# Mutating a nanobody against RsfS

The target is the ribosomal silencing factor RsfS from Planctomycetota: MAGRQQGLRLALAAARTAAENRGQDLVVLDMRELTSFFDYFVIATGASRRQLHAMSEEIDRVLEKELGDHRMGIEGYQECRWILLDYGDVLIHLFDAPTRAFYDLEQRWGEAKRVDLTELLADI

The starting nanobody, numbered sequentially along its chain: QLQLVESGGGLVQAGGSLRLSCTASGSTFNMGWFRQGPGKEREFVAVINWRDGTTYYVDSVKGRFTISRDNAKNTLYLQMNSLKSEDTAVYYCAAVRPYELGPAYWGKGTRVTVSS

Here is the predicted structure of the unmutated complex.
Amino acid sequence: MAGRQQGLRLALAAARTAAENRGQDLVVLDMRELTSFFDYFVIATGASRRQLHAMSEEIDRVLEKELGDHRMGIEGYQECRWILLDYGDVLIHLFDAPTRAFYDLEQRWGEAKRVDLTELLADI
Amino acid sequence: QLQLVESGGGLVQAGGSLRLSCTASGSTFNMGWFRQGPGKEREFVAVINWRDGTTYYVDSVKGRFTISRDNAKNTLYLQMNSLKSEDTAVYYCAAVRPYELGPAYWGKGTRVTVSS
């Protein structure tokens, strides 16, 4: 199967796409040393229901059409408080702010290394 | 299985106060309060971080509601002051368990009715 470089490419593409669609507080967690089930979490905040839907739809489009990856599942799209896009090794978590504070994936998985997004997001 | 039991709801006049409690049957991470008013979707009210105690509130309750936690008793509180009729709702306690990937645990709720 595609190695760790493919999972990182997906995660970075998703993070950049979220940022381009006004996603806030972008974080990519490297999960590979903590579990064998997932390689990366991508986490972003949207300011409105409309913005969360837009981020979700554009990420789905970019990953499928530009990187050739098909989404395995989506959860929470209708409620639009925590949208989970499941690409197997990469999970994309799109939150409203209160829901992000409640679930707090960053602290729950605080031992995960953070991928540096500075260069990726420098022109945004 | 984690159980959350709320108490402290009731009927109160506008401008009054209530204190809600929620006792957890085991270890939790973050805990919070949500509410569902008549004919409305469930909405976030407040959360407290289990590690450092930082808090976050929905704007409509800032300055009136205070969330707090007693770790020795596994109990979450919501002090509700200056209550308004629009605070009428069923209030739900919610928690995330440590080291689990999965949905939150929810209590059955406690009803708060604010009369004019």
């Amino acid at each position: 199967m595609a190695g760790r470089q493919q999972g990182l490419r997906l995660a970075l593409a998703a993070a950049r796409t979220a940022a381009e669609n006004r996603g806030q507080d972008l974080v990519v967690l490297d999960m590979r040393e903590l579990t064998s089930f997932f390689d990366y979490f991508v986490i972003a905040t949207g300011a409105s229901r409309r913005q969360l839907h837009a981020m979700s739809e554009e990420i789905d489009r970019v990953l499928e059409k530009e990187l050739g990856d098909h989404r395995m599942g989506i959860e929470g799209y209708q409620e639009c408080r925590w949208i989970l896009l499941d690409y197997g090794d990469v999970l994309i978590h799109l939150f409203d702010a209160p829901t992000r504070a409640f679930y707090d994936l960053e602290q729950r998985w605080g031992e995960a290394k953070r991928v540096d997004l500075t260069e990726l997001l420098a022109d945004i | 299985q984690l159980q959350l039991v709320e108490s402290g709801g009731g009927l109160v006049q506008a401008g009054g106060s209530l204190r809600l409690s929620c006792t957890a049957s085991g270890s939790t991470f973050n805990m919070g309060w949500f509410r569902q008013g008549p004919g409305k979707e469930r909405e976030f009210v407040a959360v407290i971080n289990w590690r450092d105690g930082t808090t976050y509130y929905v704007d409509s309750v800032k300055g009136r509601f205070t969330i707090s936690r007693d770790n020795a008793k596994n109990t979450l509180y919501l002090q509700m002051n200056s209550l308004k009729s629009e605070d009428t709702a069923v209030y739900y306690c919610a928690a995330v368990r440590p080291y689990e990937l999965g949905p939150a645990y929810w209590g059955k709720g406690t009803r708060v009715t604010v009369s004019s």

Every structure and effect here is a computed prediction, and none has been confirmed by experiment.

## F29Y

We begin by adding a hydroxyl to binder F29, which rests against target R108. The mutation is predicted to be damaging. The nanobody can no longer be placed with confidence, so we have no contacts to explain why.

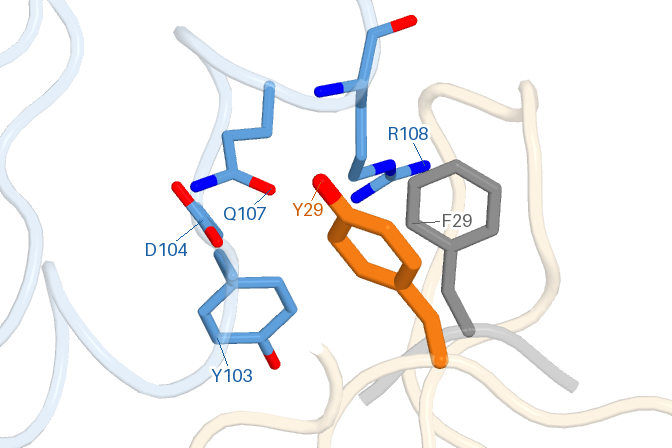
F29Y near target D104, Q107 and R108, with the old side chain gray, the new one orange and target residues blue. Here and below, any dashes link polar atoms that lie close in one sampled model; the text counts only contacts that most of the models share.

## A94V

Binder A94, which touches target F102, becomes valine. This is also predicted to be damaging. No reliable pose emerges, perhaps because the space beside that ring fits little more than a methyl group.

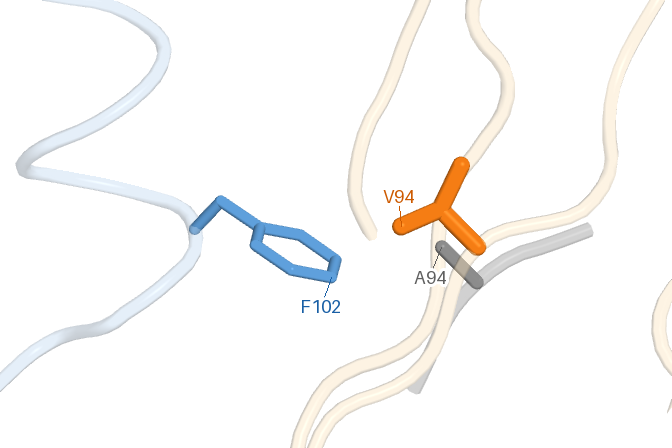
A94V beside target F102.

## F29Y+N49Y+L101Y

Tyrosines replace binder F29, against target R108; binder N49, hydrogen-bonded to target D104; and binder L101, against target F38 and F41. The set is predicted to be damaging. The pose becomes uncertain, and we cannot divide up the blame.

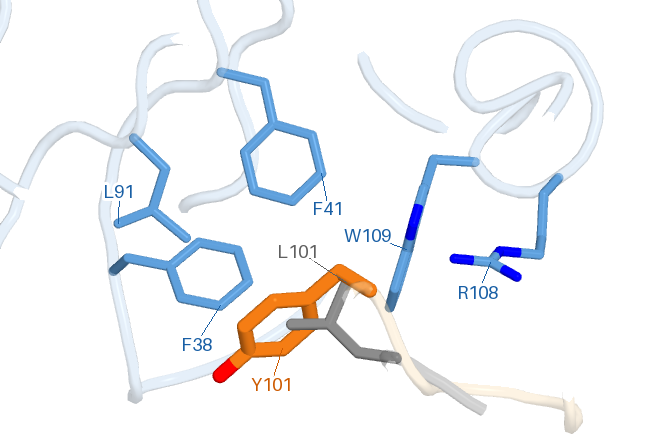
L101Y among target F38, F41, L91 and W109.

## E100W

Binder E100 hydrogen-bonds to target R108 through the backbone. Tryptophan here is predicted to be damaging. The complex has no dependable pose; a backbone bond needs no particular side chain, so added bulk or lost charge may be responsible.

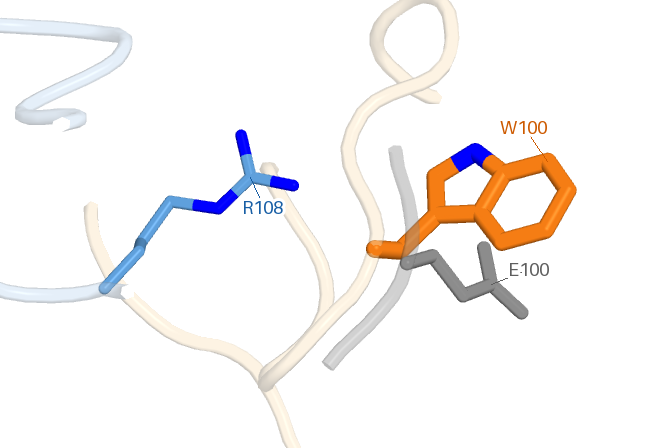
E100W beside target R108.

## A104Y

Binder A104 lies against target F102 and Y103, with a backbone hydrogen bond to the latter. The prediction for tyrosine is damaging. No convincing pose remains, plausibly because a third ring crowds this spot.

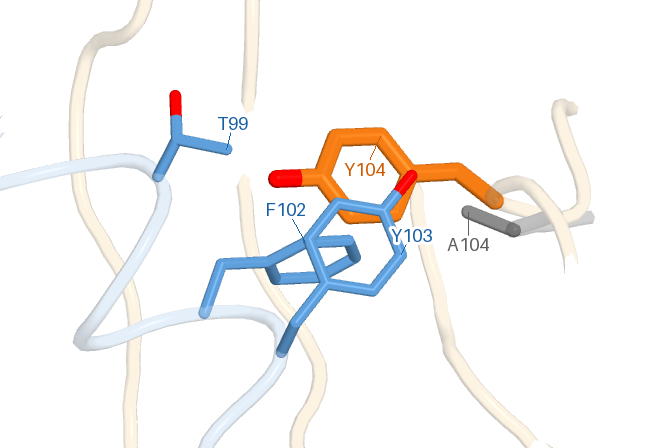
A104Y laid onto the earlier pose, near target F102 and Y103.

## V47T

Binder V47 contacts target A101 and F102. Threonine is predicted to be advantageous, and this variant becomes the incumbent, our best design so far. The same contacts persist, so they do not explain the gain.

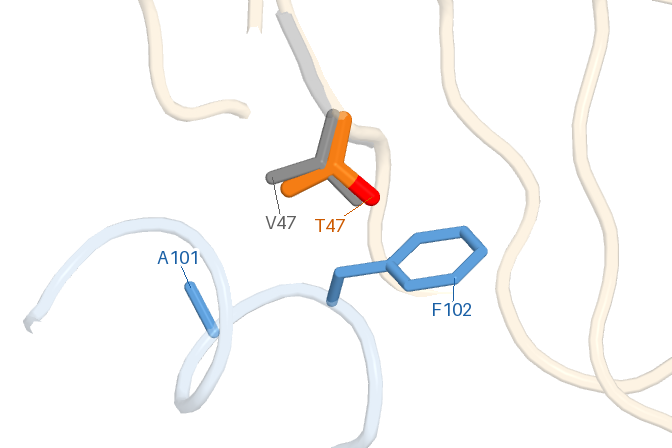
V47T beside target A101 and F102.

## N49S

In the incumbent, binder N49 hydrogen-bonds to target D104 and Q107. Shortening it to serine is predicted to be advantageous, and we keep it. Serine only grazes D104, but binder R51 gains a hydrogen bond to the backbone of target Q107, and binder R97 a backbone bond to target R108. A smaller residue may let the neighboring loops settle closer.

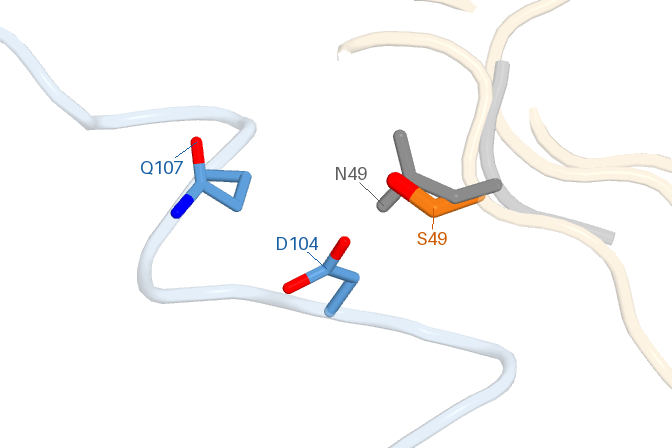
N49S near target D104 and Q107.

## F29Y+P98K+G102F

Binder F29 leans on target Q107 and R108, binder P98 has no lasting partner, and binder G102 skims target W82 and Y103. Mutating all three is predicted to be severely damaging.

The tyrosine touches target R108, the lysine makes a backbone bond to it, and the phenylalanine meets target W82 and L84. However, binder R51 and A104 lose their hydrogen bonds to target Q107 and Y103, which may outweigh the added packing.

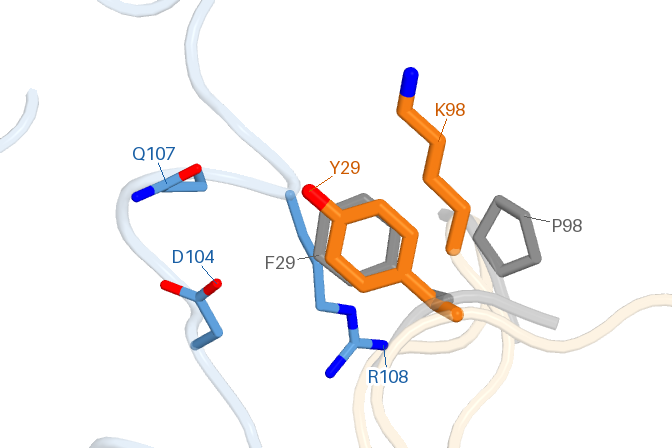
F29Y and P98K near target Q107 and R108.

## Y56M+Y99D+P103R

Binder Y56 covers target A97, P98 and A101. Binder Y99 brushes target R108 and W109, and binder P103 brushes target Y103. This step is predicted to be damaging. Methionine loses target A97, the new charges make only faint contact, and binder R97 and A104 lose their backbone bonds, suggesting a shifted loop.

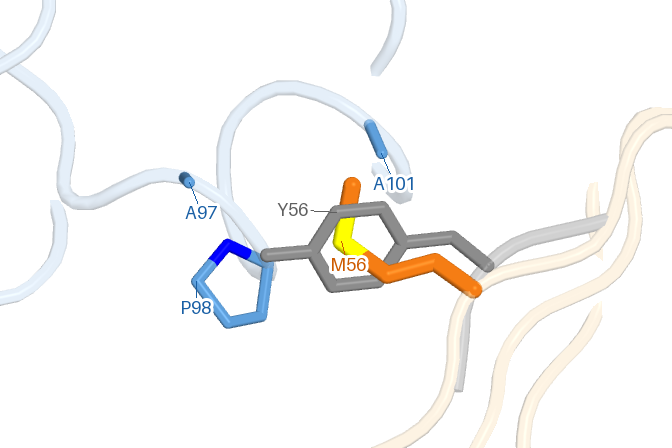
Y56M beside target A97, P98 and A101.

## R51T+P103Y+A104L

Here we replace binder R51 and A104, hydrogen-bonded to target Q107 and Y103 respectively, along with binder P103, which hardly reaches Y103. The predicted effect is heavily damaging. No trustworthy pose survives. Crowding at binder position 104 would agree with A104Y, but this step does not isolate it.

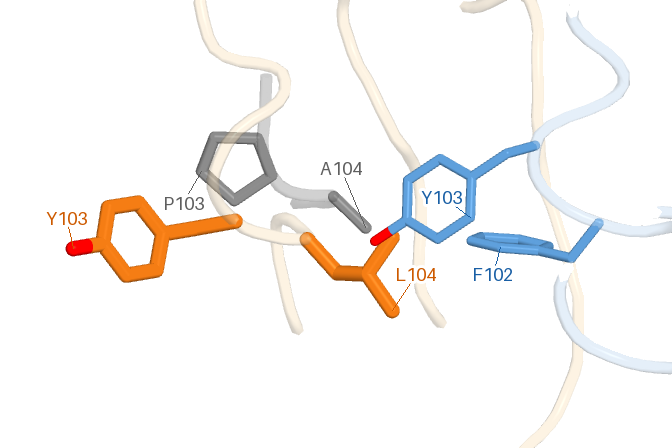
A104L and P103Y laid onto the earlier pose, near target F102 and Y103.

## F29Y+P98K+L101Y

Binder F29 touches target Q107 and R108, binder P98 lacks a steady contact, and binder L101 now sits against target W82. The combination is predicted to be advantageous, and all three mutations join the incumbent.

Binder Y29 and K98 both lie against target R108, while binder Y101 reaches target F38, F41 and L91, a hydrophobic patch that should suit a ring. Binder E41 gains a salt bridge to target R49, binder E100 a backbone bond to target W109, and binder P103 contact with target W82, although binder R51 loses its bond to the target backbone. Each mutation has already appeared in a damaging set, so context seems to matter, and none earns sole credit.

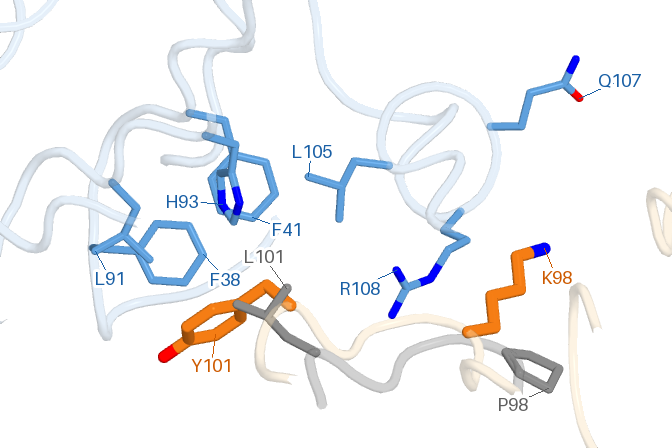
L101Y and P98K with target F38, F41, L91 and R108.

## Y99N

Binder Y99 now contacts target R108, W109 and E111, hydrogen-bonding to the last. Asparagine is predicted to be tolerated, with essentially no change, and the incumbent stays. It only grazes W109, and binder E100 loses its bond to that residue, so these contacts appear dispensable.

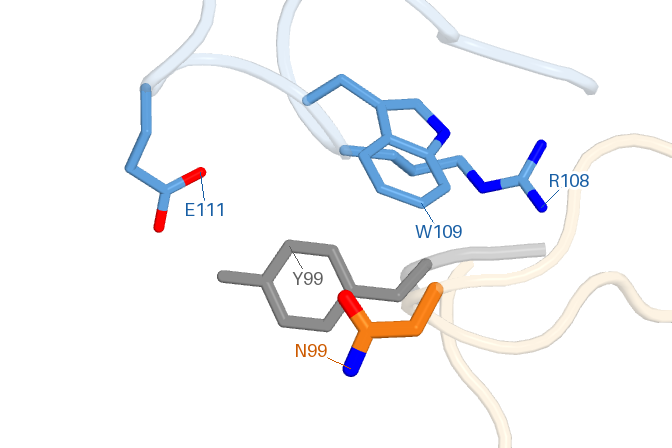
Y99N near target R108, W109 and E111.

## T47V

Binder T47, against target F102, returns to valine. The reversal is predicted to be strongly damaging. Valine still touches F102, but the recently gained contacts of binder E41, E100 and P103 disappear. The two side chains are similar in shape, so the hydroxyl may help set how the nanobody sits.

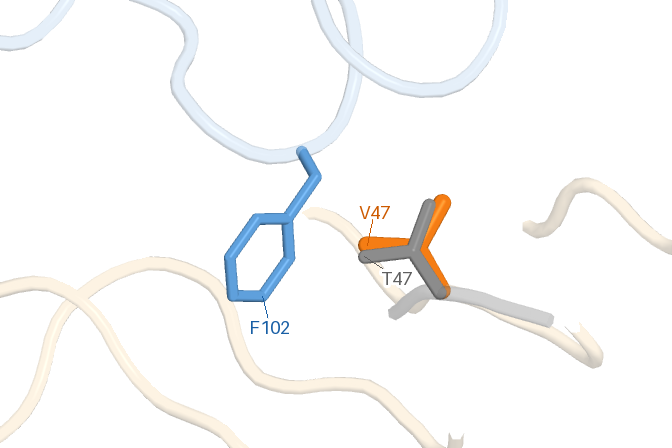
T47V beside target F102.

## P103V

Binder P103 rests on target E75 and W82. For valine, the prediction is severely damaging. It finds no stable contact, and binder E100 and A104 lose backbone bonds, even as binder K98 gains a salt bridge to target E111. Proline's rigidity probably helps shape this loop.

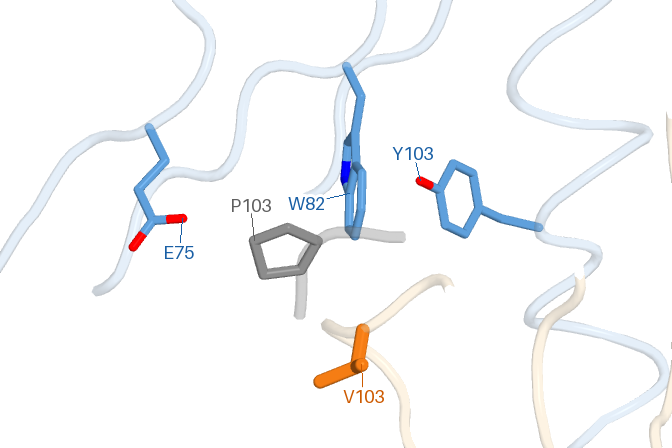
P103V near target E75, W82 and Y103.

## G32F

Binder G32 scarcely reaches target F102. Putting phenylalanine there is predicted to be very damaging. The nanobody has no clear placement, suggesting that glycine leaves room the target's ring needs.

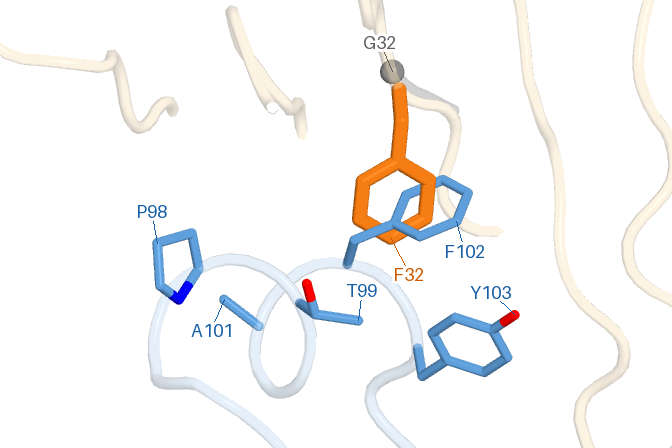
G32F laid onto the earlier pose, near target A101, F102 and Y103.

## T47V+R51S+K98P

Binder T47, R51 and K98 contact target F102, Q107 and R108 respectively. Together, these mutations are predicted to be highly damaging. No reliable pose remains; T47V is costly alone, so we learn little about the other two.

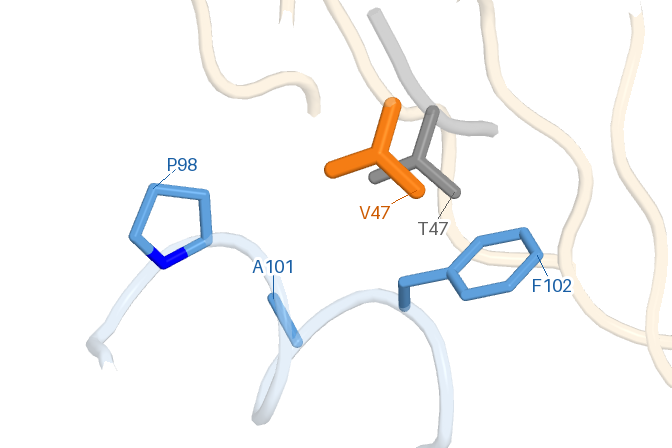
T47V near target P98, A101 and F102.

## A94E

We return to binder A94, still against target F102. Glutamate is predicted to be severely damaging. As with valine, the pose becomes uncertain, consistent with a tight space, and burying a charge would add to the cost.

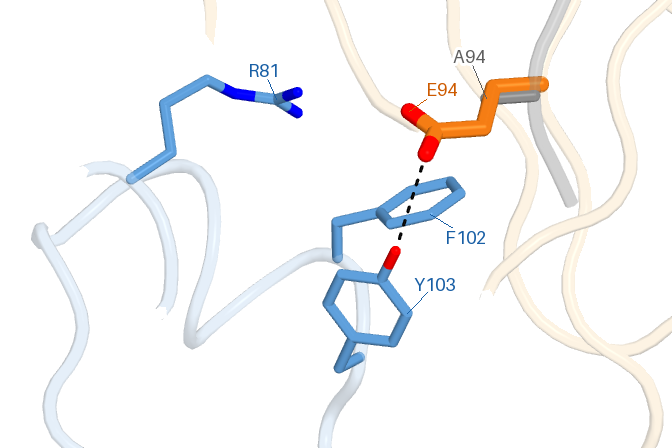
A94E near target R81, F102 and Y103.

## K98F

Binder K98 lies along target R108. The change to phenylalanine is predicted to be strongly damaging. The ring hardly meets R108, and although hydrogen bonds form elsewhere, those to target W109 and E111 vanish. Y99N gives up the same bonds harmlessly, so lysine's flexibility or charge may matter more.

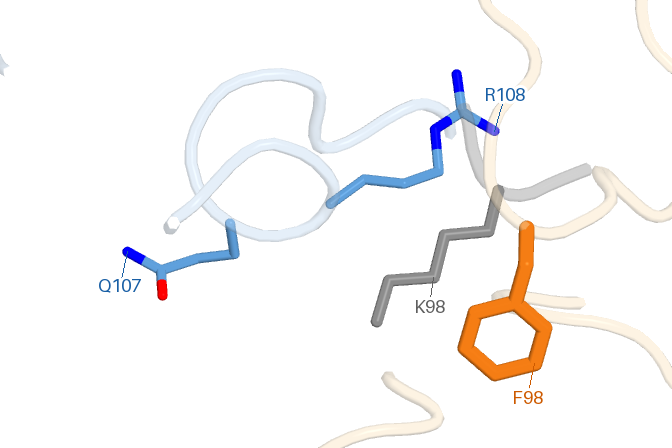
K98F beside target Q107 and R108.

## Y29E+R97K+G102A

Binder Y29 touches target R108, binder R97 makes a backbone bond to it, and binder G102 skims target W82 and Y103. This step is predicted to be heavily damaging.

Glutamate forms a salt bridge with R108, but the lysine and alanine make only glancing contact. The salt bridge to target R49, the bond to target W109 and the packing against target L91 are lost. The new charge pair apparently cannot offset the wider rearrangement.

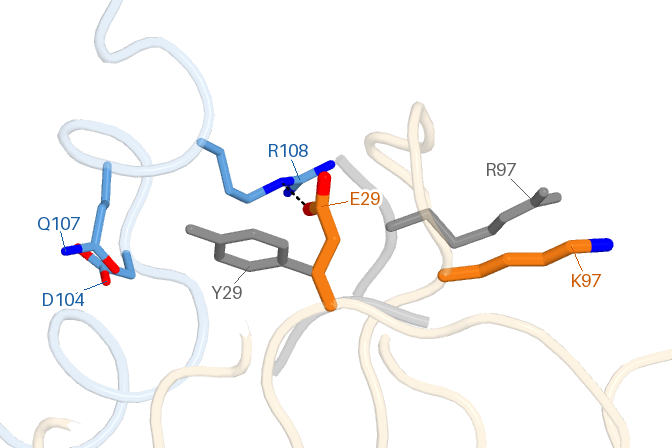
Y29E and R97K near target D104, Q107 and R108.

## F29Y+V47T+N49S+P98K+L101Y

The best design carries these five mutations, together predicted to be highly advantageous over the start, with a moderately confident interface: QLQLVESGGGLVQAGGSLRLSCTASGSTYNMGWFRQGPGKEREFVATISWRDGTTYYVDSVKGRFTISRDNAKNTLYLQMNSLKSEDTAVYYCAAVRKYEYGPAYWGKGTRVTVSS

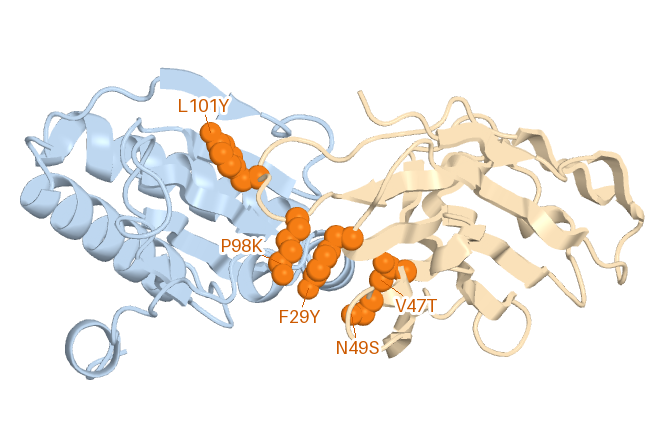
The final complex, with the target pale blue, the binder pale orange and the mutated side chains as orange spheres.

So what does RsfS want from a binder? The predictions favor a close fit around target F102, formed by binder F34, T47, A94, V96 and A104. They prefer small residues at binder positions 32, 94 and 104, threonine over valine at 47, and serine over asparagine at 49.

They also favor surrounding target R108 with binder Y29, V96 and a flexible K98, supported by backbone bonds from binder R97 and E100. Binder Y101 offers a ring to target F38, F41 and L91, and binder P103 holds the loop against target W82. Both new tyrosines are supported only in combination, while binder position 99 accepts asparagine.

The changes to avoid, by these predictions, are bulk or buried charge beside target F102, and new side-chain contacts that come at the expense of backbone bonds to target Y103 and R108.